# Side-chain substitutions in a minibinder against *Mycoplasma pneumoniae* inorganic pyrophosphatase

The surface that the binder covered on *Mycoplasma pneumoniae* inorganic pyrophosphatase consisted of a helical stretch, bearing both charged and nonpolar side chains, and the loops beside it. The binder was a 63-residue miniprotein that laid two helices over this site. All structures and outcomes described here were computed, and none was tested experimentally.

Target sequence: MDKFLIDVTVEIPKSSKIKYEYDRKTSQIRVDRILFGSESYPQNYGFIANTLDWDGDELDCFIFADQAFLPGVVVPTRIVGALEMVDDGELDTKLLGVIDCDPRYKEINSVNDLPKHRVDEIIGFLKTYKLLQKKEVIIKGVQSLEWAKKEYQVCVDLMKQYGKLPKDEFIAKMQKLHPEHYQK

Starting binder sequence: GLTKKERDIQAYKYLVAKLAAYYLGKYLYYKKEGDYRNARYWADKRRNFLAAAREVLAELRAQ

Backbone model:
Amino acid sequence: MDKFLIDVTVEIPKSSKIKYEYDRKTSQIRVDRILFGSESYPQNYGFIANTLDWDGDELDCFIFADQAFLPGVVVPTRIVGALEMVDDGELDTKLLGVIDCDPRYKEINSVNDLPKHRVDEIIGFLKTYKLLQKKEVIIKGVQSLEWAKKEYQVCVDLMKQYGKLPKDEFIAKMQKLHPEHYQK
Amino acid sequence: GLTKKERDIQAYKYLVAKLAAYYLGKYLYYKKEGDYRNARYWADKRRNFLAAAREVLAELRAQ
Repeated sequence: MDKFLIDVTVEIPKSSKIKYEYDRKTSQIRVDRILFGSESYPQNYGFIANTLDWDGDELDCFIFADQAFLPGVVVPTRIVGALEMVDDGELDTKLLGVIDCDPRYKEINSVNDLPKHRVDEIIGFLKTYKLLQKKEVIIKGVQSLEWAKKEYQVCVDLMKQYGKLPKDEFIAKMQKLHPEHYQK
Repeated sequence: GLTKKERDIQAYKYLVAKLAAYYLGKYLYYKKEGDYRNARYWADKRRNFLAAAREVLAELRAQ
């Protein structure tokens, strides 16, 4: 068994109606906004340090667990798949993983082992949480662990190559070199 | 012809209808499976979503 274990820094606890954000300039957790209607994060959500995604931010991950984790903690997470999506015209990836240390999740080794309703909750949440901004998030598909590993490596390589660029310069450069990721 | 305000309202109504149909589909799926707890989750989600969306639509019309 070849588990894919990654540290995820939690930004937003399971069941939170508050979208917290980590501010890297101040090393503080800040309130970004209160979610639309009765929406809440269906699972813990965070980012993976030392990665750079096509939107100029770190690669994000949902962490399946029974408990909510405090913003700022690091959770060793066993990755089982990914959601491939388009958000505001940009390709966006959310990794899907489970808390590794909880024996209740021992038998979850691929995205197909997750209860369907738990994945549906995340997809339904993502489709609607930006409605006040009049933005639709399009879910392209649920992807395998192998796909997730490849995407993770792309984001590690982007950080190595372009991590020193200002966000706006990175996006402008990638739009020229890789226009297929920015089709809107 | 339609004004910008009228176009924005029509686009918003279309998006709301599309998402409400998604929730209805999930409700029907879990109901058919006999999973009434999850069917109720999706019915409640659809109801709450439509209520919130109706309030936003009223605000758009009042502008």

Each variant was made from the best design so far and ranked against it. Substitutions always refer to binder residues.

## Val16→Tyr

Val16→Tyr was predicted to be a neutral change. In the first helix, Val16 had only grazed target Leu131, whereas the larger tyrosine rested against it. However, binder Tyr12 lost its contact with the same leucine, and binder Tyr23 lost its hydrogen bond to target Thr128. Gains and losses may have cancelled, and the starting design was retained.

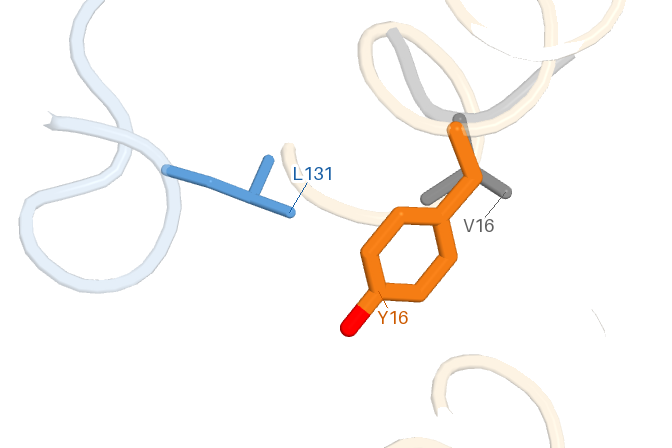
Val16→Tyr beside target Leu131, with the old side chain in gray, the new one in orange and the target in blue. Dashes in these pictures mark polar contacts in a single prediction; only those that persist from model to model count as bonds in the text.

## Ala11→Arg, Val16→Tyr and Asn38→Ser

The predicted affinity of the variant combining Ala11→Arg, Val16→Tyr and Asn38→Ser came out ahead. Ala11 had made no lasting contact, but the long arginine reached target Lys134 and hydrogen-bonded to its backbone. Tyr16 only brushed target Leu131, and Ser38, in the binder's second helix, lay against target His117 as the asparagine had. The new bond to the loop was a plausible source of the gain, although its contribution was not isolated. All three substitutions were carried forward.

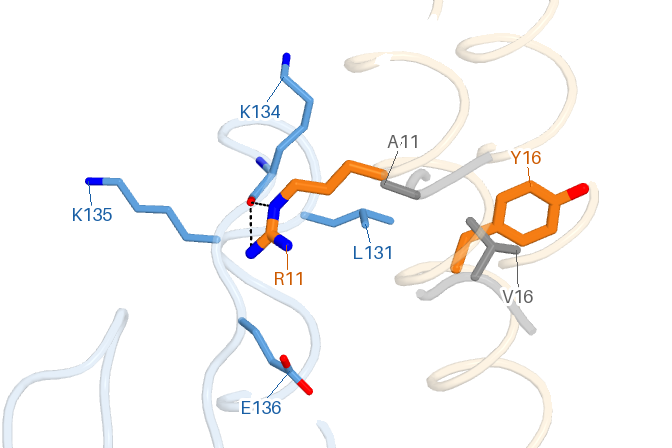
Ala11→Arg and Val16→Tyr with target Leu131, Lys134, Lys135 and Glu136.

## Asp8→Lys, Tyr12→Phe and Trp42→Phe

The joint effect of Asp8→Lys, Tyr12→Phe and Trp42→Phe on modelled binding was negative. Trp42 had hydrogen-bonded to target His117 and also covered target Asp120 and Glu121. Phenylalanine, smaller and lacking the ring NH, lost the bond and the Glu121 contact. Lys8 still touched target Lys134, now with a like charge, and Phe12 stayed on target Leu131. Either the smaller ring or the charge reversal could have been responsible, and the set was dropped.

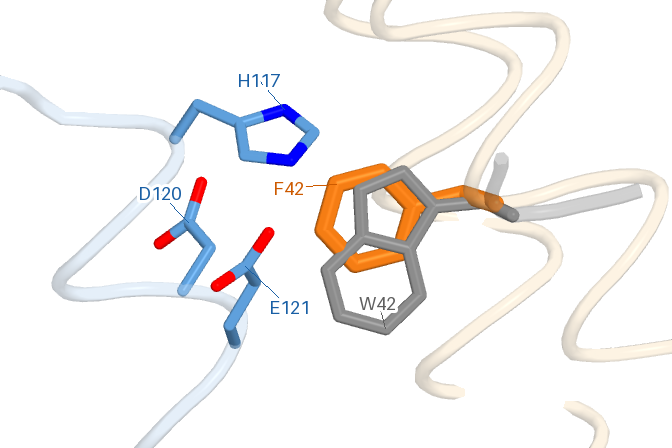
Trp42→Phe with target His117, Asp120 and Glu121.

## Tyr41→Leu

The Tyr41→Leu substitution severely compromised predicted affinity for the target. From the second helix, Tyr41 had lain across target His117 and Glu121. With leucine there, the binder could no longer be placed reliably, which suggested that a shorter, branched side chain could not replace the broad ring on this polar patch. Tyr41 was kept.

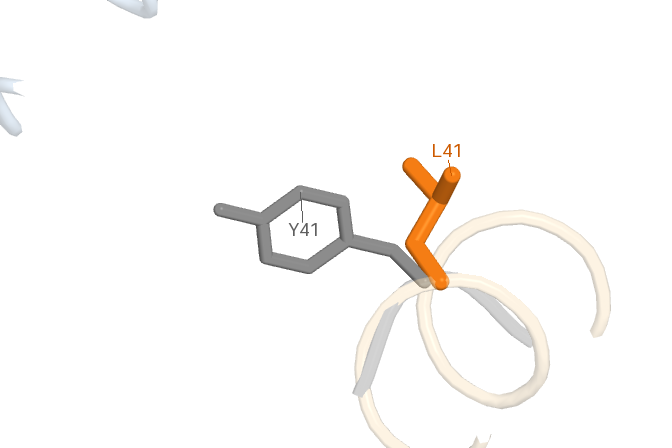
Tyr41→Leu, with the previous binder superimposed on the new pose.

## Leu60→Met

The Leu60→Met variant was compared with the best design so far, and its predicted binding was judged better. Neither side chain, near the end of the second helix, made a persistent contact with the target in this comparison, so the contacts did not explain the gain. Met60 was carried forward.

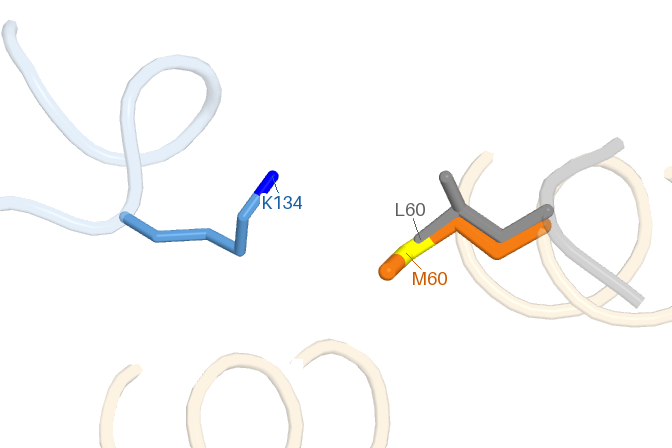
Leu60→Met with target Lys134.

## Val56→Leu

With Val56→Leu, the modelled interaction was undermined. Val56, in the second helix, had sat against target Phe36 and Leu132, whereas leucine touched target Leu131 and Leu132. Binder Tyr12 came off Leu131, and binder Arg11 lost its bond to the target Lys134 backbone. The extra bulk may have crowded this nonpolar patch, and valine was retained.

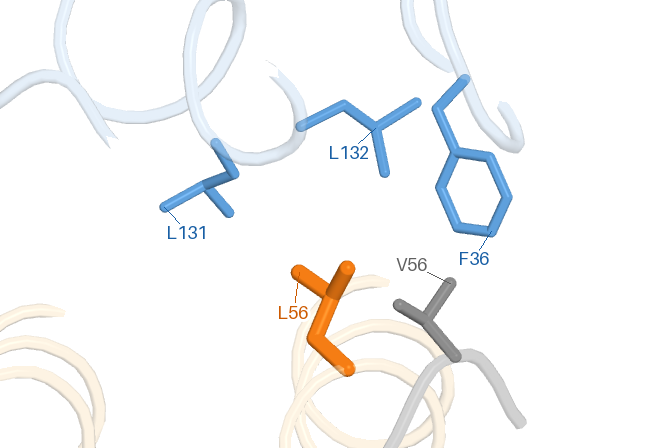
Val56→Leu with target Phe36, Leu131 and Leu132.

## Tyr22→Arg, Lys26→Met and Val56→Arg

Together, Tyr22→Arg, Lys26→Met and Val56→Arg were a large predicted setback. Tyr22 had covered target Ile123, Gly124 and Lys127 and bonded to the backbone of target Asp120. Lys26 had formed a salt bridge with that aspartate, and Val56 had touched target Phe36 and Leu132. The variant gave no dependable arrangement of the complex and was discarded. An arginine beside a lysine or on a nonpolar patch could be costly, but the three effects could not be separated here.

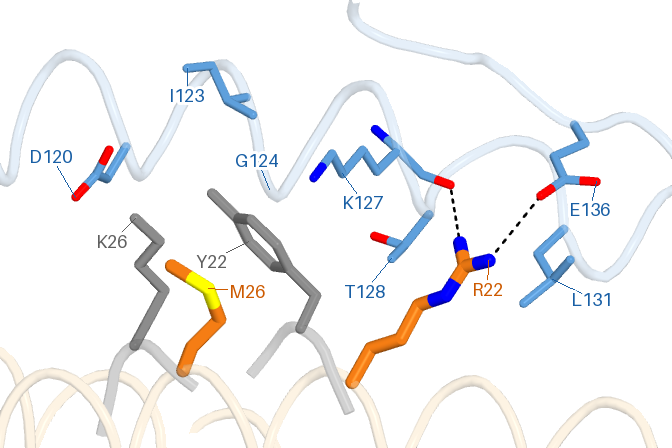
Tyr22→Arg and Lys26→Met with target residues including Asp120, Ile123, Gly124 and Lys127.

## Lys26→Met

The computed affinity of the variant with Lys26→Met alone came out ahead of the best design so far. In the first helix, Lys26 had paired with target Asp120 but also lay close to the positive charge of target Lys116. Methionine, similarly long but uncharged, stayed against Asp120. Relief of the repulsion probably outweighed the lost salt bridge, and Met26 was carried forward.

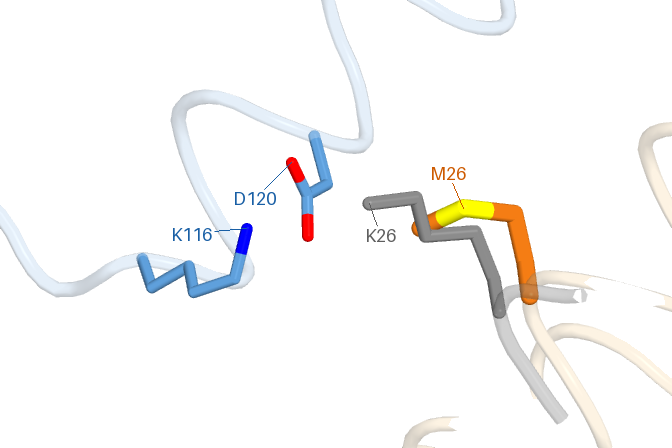
Lys26→Met with target Lys116 and Asp120.

## Tyr22→Leu

The effect of Tyr22→Leu on predicted binding was strongly negative. Tyr22, in the first helix, had rested on target Lys127, and the leucine variant had no well-defined position on the target. An aromatic face can lie along the hydrocarbon part of a lysine, and nonpolar character alone was apparently no substitute. Tyrosine was retained.

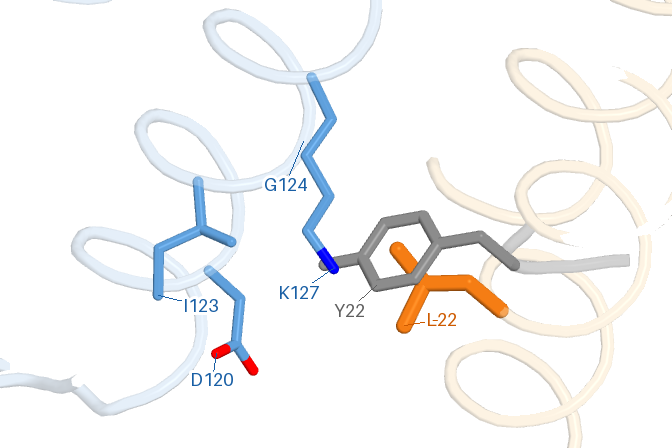
Tyr22→Leu with target Asp120, Ile123, Gly124 and Lys127.

## Arg11→Asp, Trp42→Asn and Ala53→Phe

The combination of Arg11→Asp, Trp42→Asn and Ala53→Phe greatly compromised expected affinity. Arg11 had formed a salt bridge with target Asp88 and a hydrogen bond to the target Lys134 backbone. Trp42 had spanned target His117, Asp120, Glu121 and Gly124, while Ala53 had just reached target Phe36. The new complex was too uncertain for its contacts to be read. Charge reversal, loss of the large ring and crowding at position 53 were all possible causes, and none of the substitutions was kept.

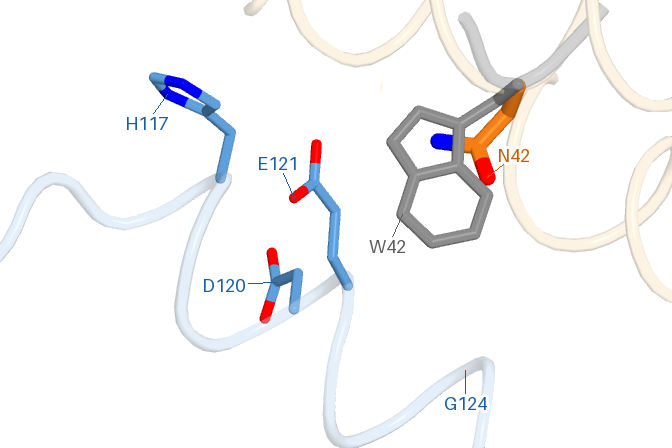
Trp42→Asn with target His117, Asp120, Glu121 and Gly124.

## Tyr22→Ala

Set against the best design so far, the Tyr22→Ala variant was judged far worse in predicted binding. Alanine lost the contact with target Lys127 and held no other, and binder Val56 also came away from target Phe36. Together with the leucine result, this suggested that the site depended on the reach and flat shape of the tyrosine, which was again retained.

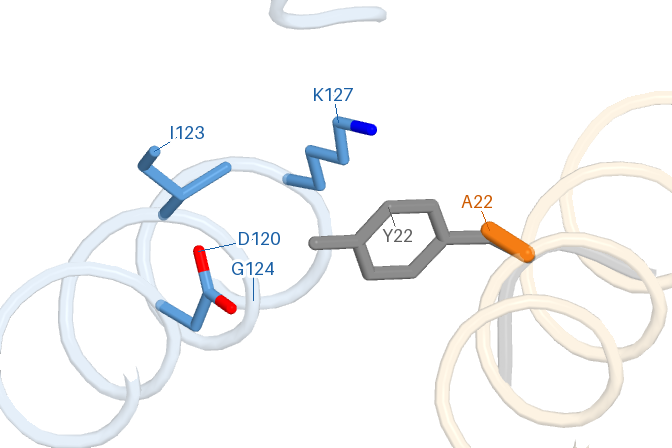
Tyr22→Ala with target Asp120, Ile123, Gly124 and Lys127.

## Tyr12→Phe

Tyr12→Phe left the modelled interaction essentially undisturbed. Either ring at this first-helix position lay against target Leu131, so the hydroxyl appeared dispensable. By inference, the earlier loss with Asp8→Lys and Trp42→Phe owed more to one or both of those substitutions. The best design so far kept Tyr12.

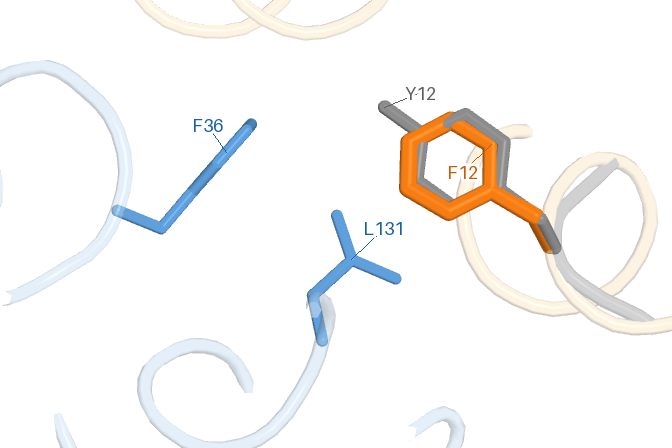
Tyr12→Phe with target Phe36 and Leu131.

## Tyr22→Arg, Ser38→Thr and Lys45→Leu

Tyr22→Arg, Ser38→Thr and Lys45→Leu amounted to a major setback in the predictions. Tyr22 had touched target Lys127, binder Ser38 had touched target His117, and Lys45 had formed a salt bridge with target Glu39. No trustworthy placement emerged for the variant, and it was dropped. Removing Tyr22 may have been enough, given the single substitutions there, but the other two changes could also have contributed.

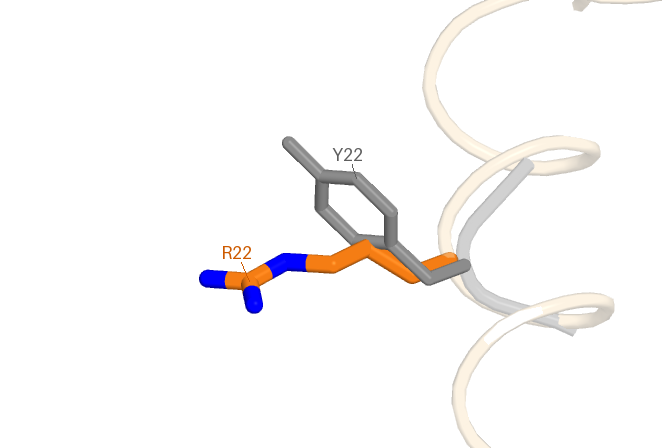
Tyr22→Arg, with the previous binder overlaid on the new pose.

## Tyr14→Arg

The predicted affinity of the Tyr14→Arg variant came out behind. Tyr14, in the first helix, had only skimmed target Glu136, and arginine formed no stable pair with it despite the opposite charge. Binder Asp8 and Arg11 both lost their contacts with target Lys134, so the cost may have been indirect. Tyr14 was kept.

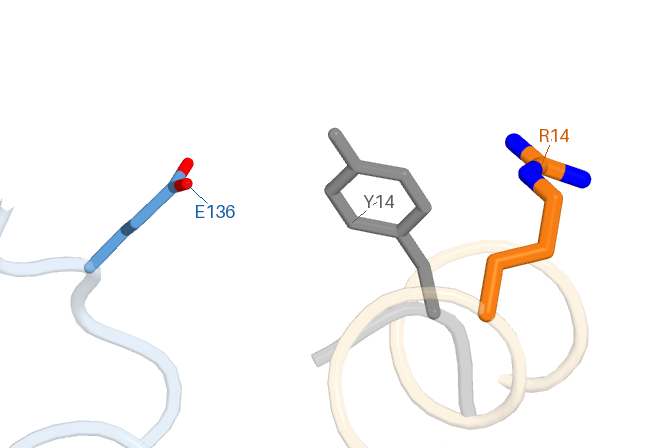
Tyr14→Arg with target Glu136.

## Phe49→Thr

The effect of Phe49→Thr on computed binding was negative. From the second helix, Phe49 had bridged target Phe36, Thr128 and Leu131, whereas threonine maintained no contact with the target. The small polar side chain probably left this largely nonpolar patch uncovered, and phenylalanine was retained.

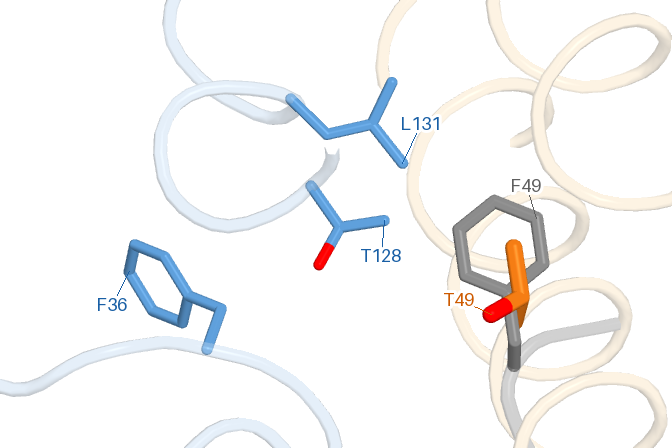
Phe49→Thr with target Phe36, Thr128 and Leu131.

## Leu19→Gln

The Leu19→Gln substitution compromised predicted affinity. Leu19, in the first helix, had nestled against target Lys127, Thr128 and Leu131. Glutamine kept the first two contacts and added a hydrogen bond to the target Gly124 backbone, but both it and binder Leu15 lost touch with Leu131. The new bond apparently did not repay the lost nonpolar packing, and Leu19 stayed.

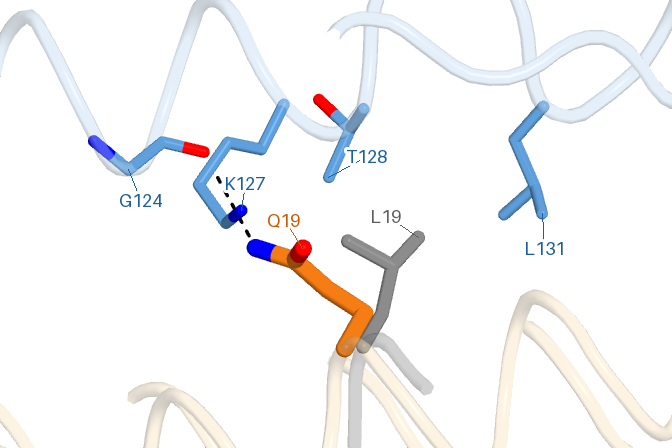
Leu19→Gln with target Gly124, Lys127, Thr128 and Leu131.

## Tyr23→Leu

The Tyr23→Leu variant was compared with the best design so far, and its modelled binding was judged better. Tyr23, in the first helix, had hydrogen-bonded to target Thr128, and leucine packed against that residue instead. Binder Lys45 took over as the threonine's hydrogen-bond partner, and binder Asn48 gained a bond to target Ser38, although binder Phe49 left target Phe36. The smaller side chain may have made room for the second helix to engage. Leu23 was carried forward.

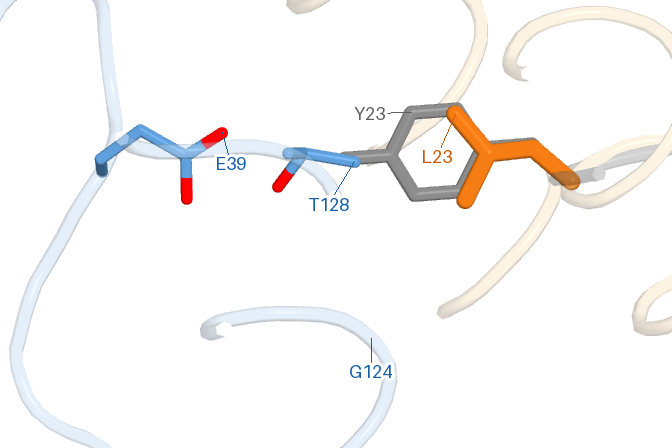
Tyr23→Leu with target Glu39, Gly124 and Thr128.

## The best design overall

The best design carried Ala11→Arg, Val16→Tyr, Tyr23→Leu, Lys26→Met, Asn38→Ser and Leu60→Met. It ranked far above the start in predicted binding, and its interface was modelled with confidence.

Final binder sequence: GLTKKERDIQRYKYLYAKLAAYLLGMYLYYKKEGDYRSARYWADKRRNFLAAAREVLAEMRAQ

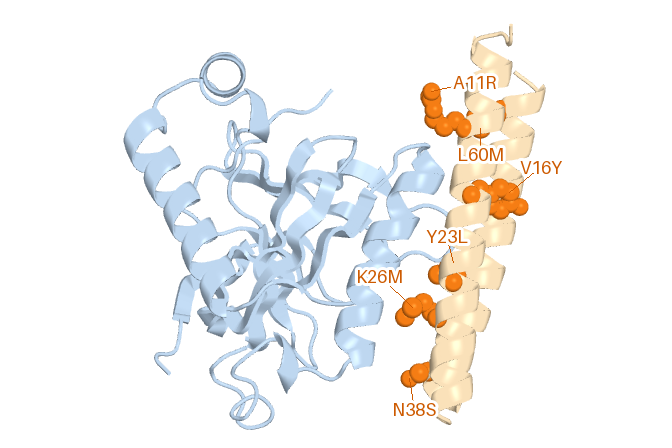
The whole final complex, with the target in pale blue, the binder in pale orange and the side chains that differ from the start as orange spheres.

## What the predictions favored on this target

The predictions favored aromatic side chains along the target's helical stretch. The clearest cases were binder Tyr22, over target Gly124 and Lys127, and binder Tyr41, over target His117 and Glu121. Binder Trp42 also covered much of this surface, although it was only ever replaced alongside other residues.

Around target Thr128, Leu131 and Leu132, the predictions favored nonpolar binder side chains of fitting size: leucine at 19 and 23, phenylalanine at 49, valine rather than leucine at 56, and either tyrosine or phenylalanine at 12. Near target Lys116, uncharged methionine was preferred to lysine at binder position 26. Salt bridges from binder Lys18 and Lys45 to target Glu136 and Glu39, respectively, were present in both the starting and final designs but were not tested in isolation. Binder Arg11 was favored only as part of a group, and Met60, which touched target Lys134 in the final complex, for no clear reason.

The changes to avoid, according to the predictions, were removing the rings at binder positions 22, 41 and 49, putting polar side chains on the patch around target Leu131, placing a positive charge beside target Lys116, and introducing arginine at binder position 14.